# Side-chain changes in a minibinder against a cyanovirin-N domain protein

The target is a cyanovirin-N domain-containing protein from *Rhizoctonia solani*.

Target sequence: MSFAESADPPTIQLADGHFLVAELQDSEGNWHQSSIDLNECIGNIDGKLTWGEKNFSESTKNIWLDTAHAPALVLLKGEGLKEGDEVYADEDSINLNEFLSNIEGRFEYTG

Starting binder sequence: QPSEEQLQRFYEAFKGALYPLNNPNAEFDPEAYREAYRILLEIKGVPAAEAERRAERQARRRAGMSREQQRERFEDALEMRREVRAAQ

All structures and outcomes described here are computed predictions, not experimental measurements.

## 1. Positions 15 and 74

The first variant changes binder lysine 15 to methionine in helix 1 and phenylalanine 74 to glutamine in helix 4. The lysine grazes target Pro10 and Ala68, the phenylalanine target Gln13. Judged against the starting design, the pair confers improved predicted binding, and this variant becomes the template for further changes.

Met15 packs against target Pro10, Gln74 hydrogen-bonds to target Gln13, and binder Tyr19 gains contact with target Ala68. Uncharged methionine plausibly suits a proline ring better than lysine does, although either change could be responsible.

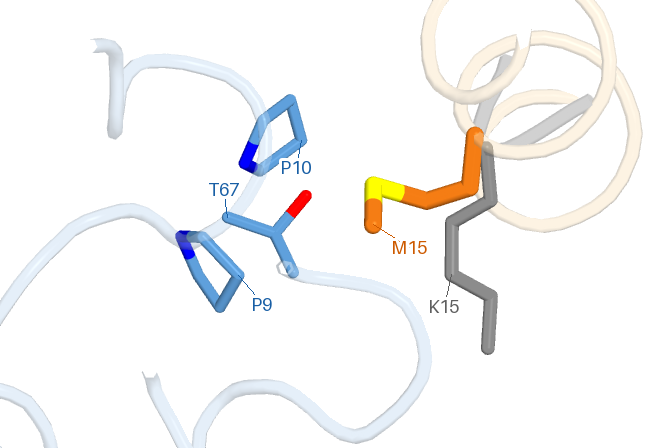
Lysine 15 to methionine near target Pro9, Pro10 and Thr67, with the old side chain gray, the new one orange and target residues blue. Dashes in these pictures mark polar contacts in a single prediction; some don't hold up in repeat predictions, and the text doesn't count them.

## 2. Positions 15 and 25

This variant changes methionine 15 to tyrosine and asparagine 25 to isoleucine. Met15 rests on target Pro10, while Asn25, in a loop, has no stable partner. Under these changes, predicted binding is far worse, and the template stays.

No reliable bound arrangement emerges. A bulky ring may fit poorly where flexible methionine lay.

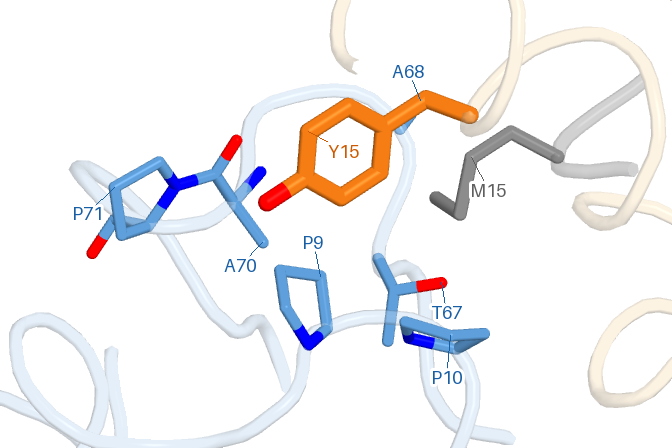
Methionine 15 to tyrosine near target Pro9, Pro10 and Ala68.

## 3. Positions 14, 22, 82 and 85

In helix 1, phenylalanine 14 and asparagine 22 both change to valine; the former packs against target Pro10, and the latter brushes target Ile12, Trp64 and Leu65. In helix 4, arginine 82 changes to tyrosine and arginine 85 to methionine. Both arginines form salt bridges with target Glu23, and Arg85 also pairs with target Asp8 and lies against target Trp31. For this combination, predicted binding is much lower, so it is dropped.

The binder cannot be placed with confidence. Removing positive charges opposite acidic residues is a likely contributor.

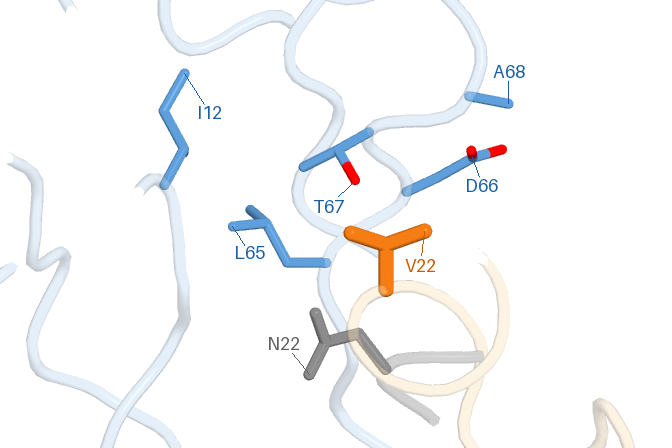
Asparagine 22 to valine, overlaid on the template's pose, near target Ile12, Leu65 and Thr67.

## 4. Positions 19 and 85

Tyrosine 19, which lies in helix 1 against target Thr67 and Ala68, changes to phenylalanine, and the salt-bridging arginine 85 to methionine. Incorporating both is expected to reduce affinity sharply, and the template is retained.

The complex is too uncertain to read contacts from. Methionine cannot pair with target Asp8 or Glu23, though the missing tyrosine hydroxyl may also matter.

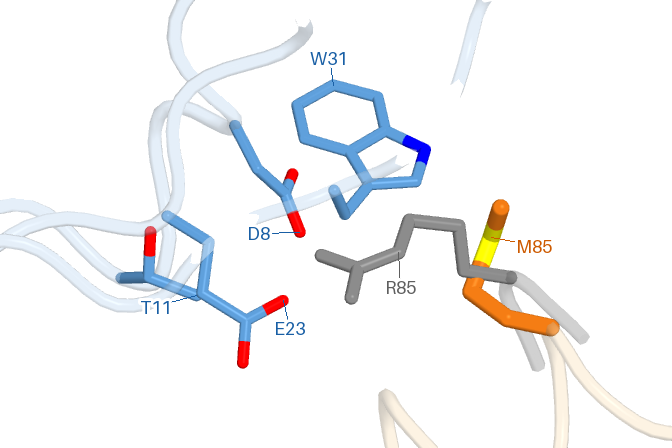
Arginine 85 to methionine near target Asp8, Glu23 and Trp31.

## 5. Positions 14, 18, 22 and 46

The changes are phenylalanine 14 to valine, leucine 18 to methionine, asparagine 22 to glutamine and valine 46 to leucine. Phe14 rests on target Pro10, which Leu18 only grazes; Asn22 touches the target lightly, and loop residue Val46 has no lasting contact. For this variant, predicted affinity improves, and it becomes the template.

Gln22 hydrogen-bonds to target Thr67 and the backbone of target Ile12. Val14 still meets target Pro10, Met18 remains peripheral, and Leu46 has no partner. Binder Tyr11 and Met15 gain target Pro9, while Arg82 loses its packing against target Glu23. Glutamine's longer reach may help, but its effect is not isolated.

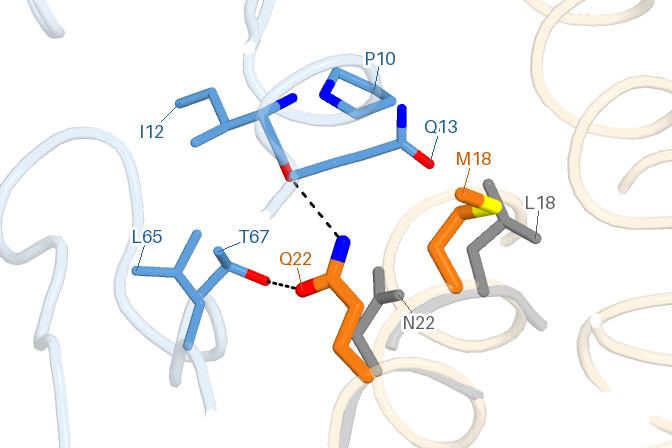
Asparagine 22 to glutamine and leucine 18 to methionine near target Pro10, Ile12, Gln13 and Thr67.

## 6. Positions 74 and 87

In helix 4, glutamine 74, hydrogen-bonded to target Gln13, changes to alanine, and the noncontacting alanine 87 to leucine. In the predictions, this pair appears to compromise binding, and it is not kept.

Neither new residue holds a contact, although binder Leu78 now meets target Pro10. Alanine may be too short to reach target Gln13.

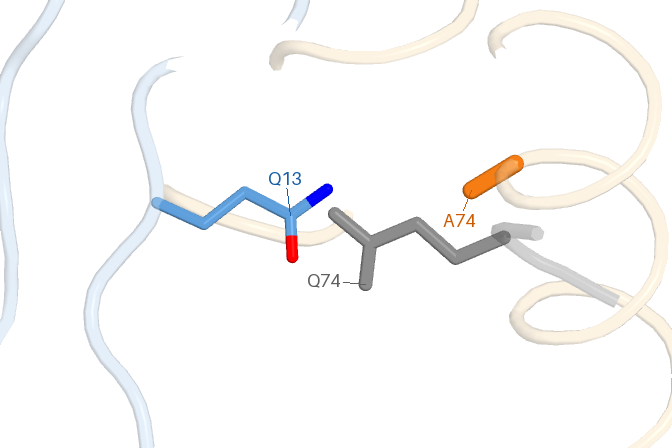
Glutamine 74 to alanine beside target Gln13.

## 7. Positions 15 and 19

Methionine 15, on target Pro9 and Pro10, changes to alanine, and tyrosine 19, now on target Trp64 and Ala68, to histidine. Judged against the template, the changes confer greatly diminished predicted binding and are discarded.

No dependable pose results. Both replacements are smaller and probably cover these nonpolar surfaces less well.

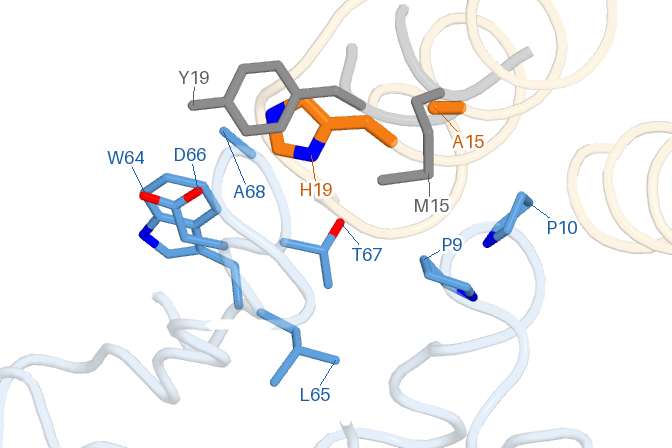
Tyrosine 19 to histidine and methionine 15 to alanine near target Pro9, Pro10, Trp64 and Ala68.

## 8. Positions 74 and 85

Glutamine 74, the partner of target Gln13, changes to asparagine, and arginine 85, the partner of target Asp8, Glu23 and Trp31, to lysine. Under these changes, modelled binding is far worse, and the template stands.

The binder's placement is uncertain. Lysine preserves the charge, so arginine's broad, flat guanidinium group may be what engages both acids, though the shorter amide at 74 could also contribute.

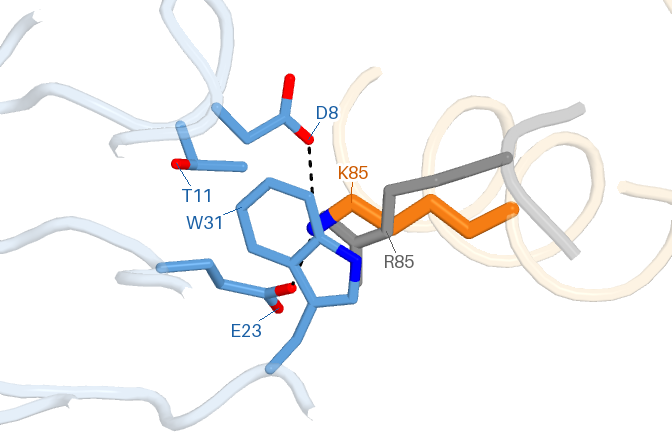
Arginine 85 to lysine near target Asp8, Glu23 and Trp31.

## 9. Positions 20 and 27

Proline 20 changes to serine in helix 1, and glutamate 27 to proline in a loop. Neither original residue contacts the target consistently. For this pair, predicted binding is higher, and the variant becomes the template.

The new residues also lack partners, while binder Arg82 regains its packing against target Glu23. The contacts do not readily explain the gain; removing a helical proline or stiffening the loop might stabilize the binder.

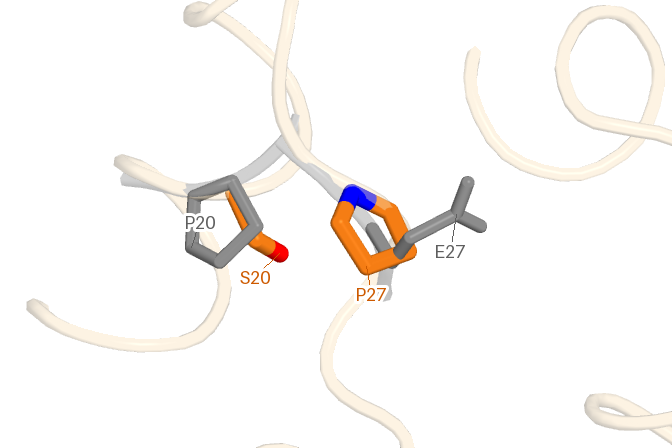
Proline 20 to serine and glutamate 27 to proline, with no target residue near enough to draw.

## 10. Positions 22, 23, 74 and 82

This variant changes glutamine 22 to isoleucine, asparagine 23 to valine, glutamine 74 to glycine and arginine 82 to tyrosine. Gln22 bonds to target Ile12 and Thr67, loop residue Asn23 lies on target Trp64, Gln74 now only skims target Gln13, and Arg82 pairs with target Glu23. Incorporating all four is predicted to reduce affinity severely, so none is kept.

No credible complex is obtained. Lost polar interactions and a helix-weakening glycine are both possible causes.

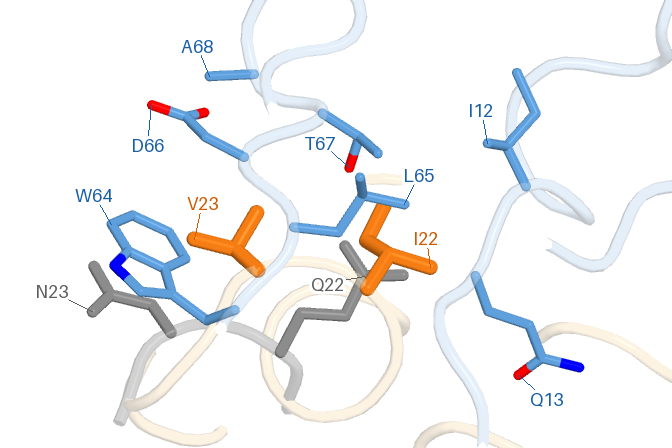
Glutamine 22 to isoleucine and asparagine 23 to valine, overlaid on the template's pose, near target Ile12, Trp64 and Thr67.

## 11. Positions 11 and 22

In helix 1, tyrosine 11, which covers target Pro9 and Pro10, changes to methionine, and the hydrogen-bonding glutamine 22 to lysine. For this variant, computed affinity declines steeply, leaving the template in place.

The new contacts are unresolved. Aromatic rings stack well on proline, and lysine's side chain cannot accept hydrogen bonds, so either change could be costly.

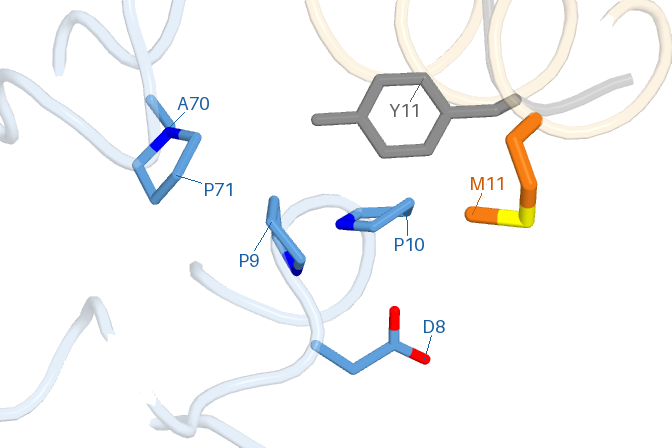
Tyrosine 11 to methionine, overlaid on the template's pose, near target Pro9, Pro10 and Pro71.

## 12. Positions 19 and 22

Tyrosine 19, against target Trp64 and Ala68, and glutamine 22, bonded to target Ile12 and Thr67, both change to threonine. As modelled, this appears to compromise binding heavily, and the variant is set aside.

There is no trustworthy pose. Short, branched threonine probably lacks the reach of either residue and is less suited to a helix.

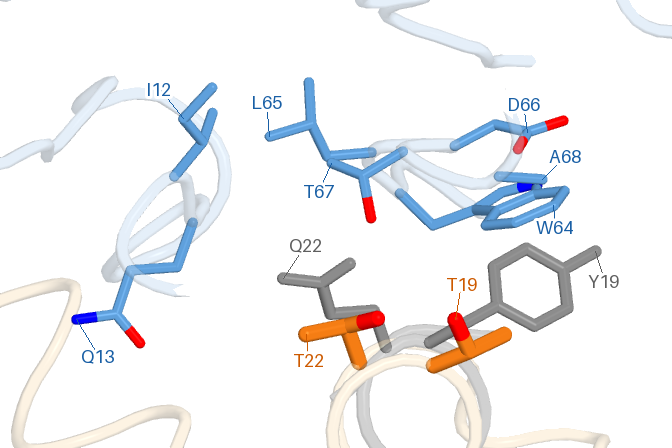
Glutamine 22 and tyrosine 19 to threonine, overlaid on the template's pose, near target Ile12, Trp64, Thr67 and Ala68.

## 13. Positions 81 and 82

In helix 4, arginine 81 changes to methionine and arginine 82 to alanine. Arg81 pairs with target Asp8 and touches target Pro10, while Arg82 pairs with target Glu23. Judged against the template, the changes confer much weaker predicted binding and are not adopted.

Met81 packs against target Asp8, Pro10 and Thr11, and Ala82 loses contact. Binder Arg71 gains a hydrogen bond to the backbone of target Ile63, and Gln74 gains packing and a backbone hydrogen bond with target Gln13. These additions apparently cannot offset the lost salt bridges.

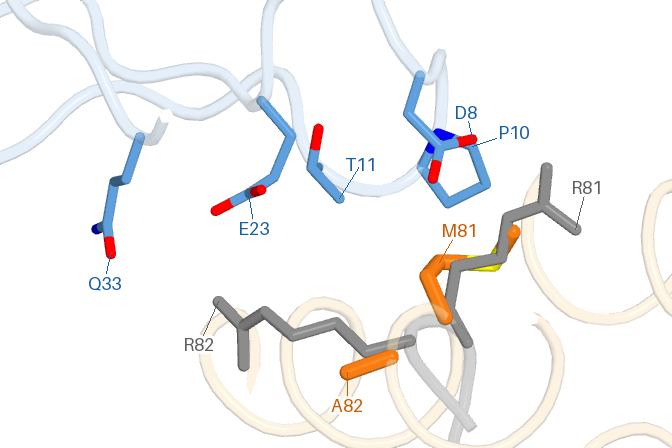
Arginine 81 to methionine and arginine 82 to alanine near target Asp8, Pro10, Thr11 and Glu23.

## 14. Positions 78 and 85

Leucine 78, resting on target Thr11, changes to proline, and arginine 85, bridging target Asp8 and Glu23, to asparagine. Under these changes, predicted binding is far worse, and the template is unchanged.

The binder finds no well-defined position. Proline may distort helix 4, and asparagine lacks arginine's charge and length.

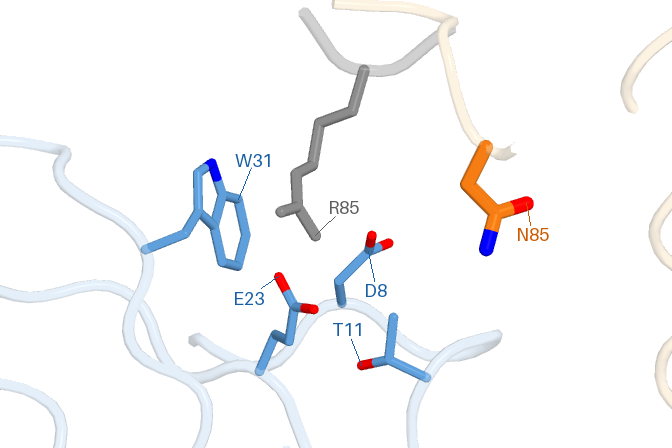
Arginine 85 to asparagine, overlaid on the template's pose, near target Asp8, Glu23 and Trp31.

## 15. Positions 74 and 77

In helix 4, glutamine 74, lightly touching target Gln13, changes to isoleucine, and the noncontacting alanine 77 to valine. For this pair, predicted binding is much higher, and the variant becomes the template.

Ile74 only grazes target Gln13, and Val77 has no stable partner. Binder Gln22 now packs against target Gln13 but loses its bond to target Thr67, and Arg82 loses packing against target Glu23. These contacts do not explain so large a gain; better packing within the binder is one possibility.

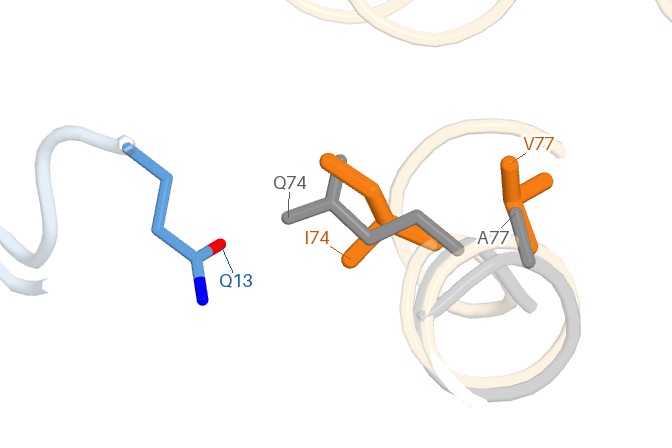
Glutamine 74 to isoleucine and alanine 77 to valine near target Gln13.

## 16. Positions 18 and 22

Methionine 18, which brushes target Pro10, changes to tyrosine, and glutamine 22, against target Gln13, to tryptophan. Incorporating both is expected to reduce affinity greatly, and the template is retained.

No convincing complex is predicted. The large rings may crowd this face of helix 1.

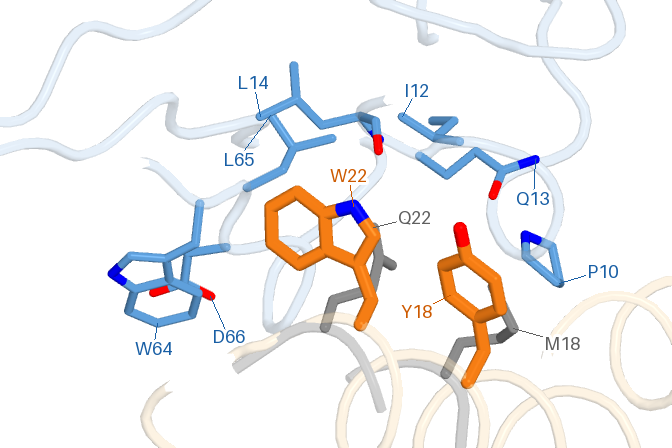
Glutamine 22 to tryptophan and methionine 18 to tyrosine, overlaid on the template's pose, near target Pro10, Ile12, Gln13 and Trp64.

## The resulting design and the target's preferences

The best design is variant 15, which also carries the changes of variants 1, 5 and 9, with isoleucine superseding glutamine at 74. Its interface is confidently modelled, and its predicted binding is far better than that of the starting design.

Final sequence: QPSEEQLQRFYEAVMGAMYSLQNPNAPFDPEAYREAYRILLEIKGLPAAEAERRAERQARRRAGMSREQQRERIEDVLEMRREVRAAQ

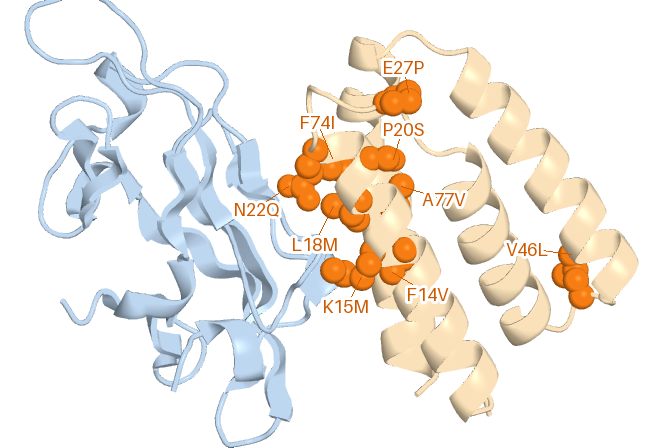
The final complex, with the target pale blue, the binder pale orange and side chains that differ from the start as orange spheres.

On helix 1 and the adjoining loop, the predictions favor largely nonpolar packing: Tyr11, Val14 and Met15 over the target's Pro9–Pro10 patch, Tyr19 against target Trp64 and Ala68, and Asn23 and Pro24 on target Trp64. Glutamine is favored at 22, beside target Gln13.

On helix 4, they favor arginines at 81, 82 and 85 facing the acidic pair of target Asp8 and Glu23, with Arg85 also on target Trp31 and Leu78 on target Thr11. Ser20 with Pro27, and Ile74 with Val77, are favored despite little direct contact.

Because changes always came in groups, each positional preference is an inference. With that limit, the predictions argue against replacing these arginines, even with lysine at 85, against replacing Tyr11 or Tyr19, and against tiny or aromatic residues at 15, branched, charged or bulky residues at 22, very small residues at 74, and proline at 78.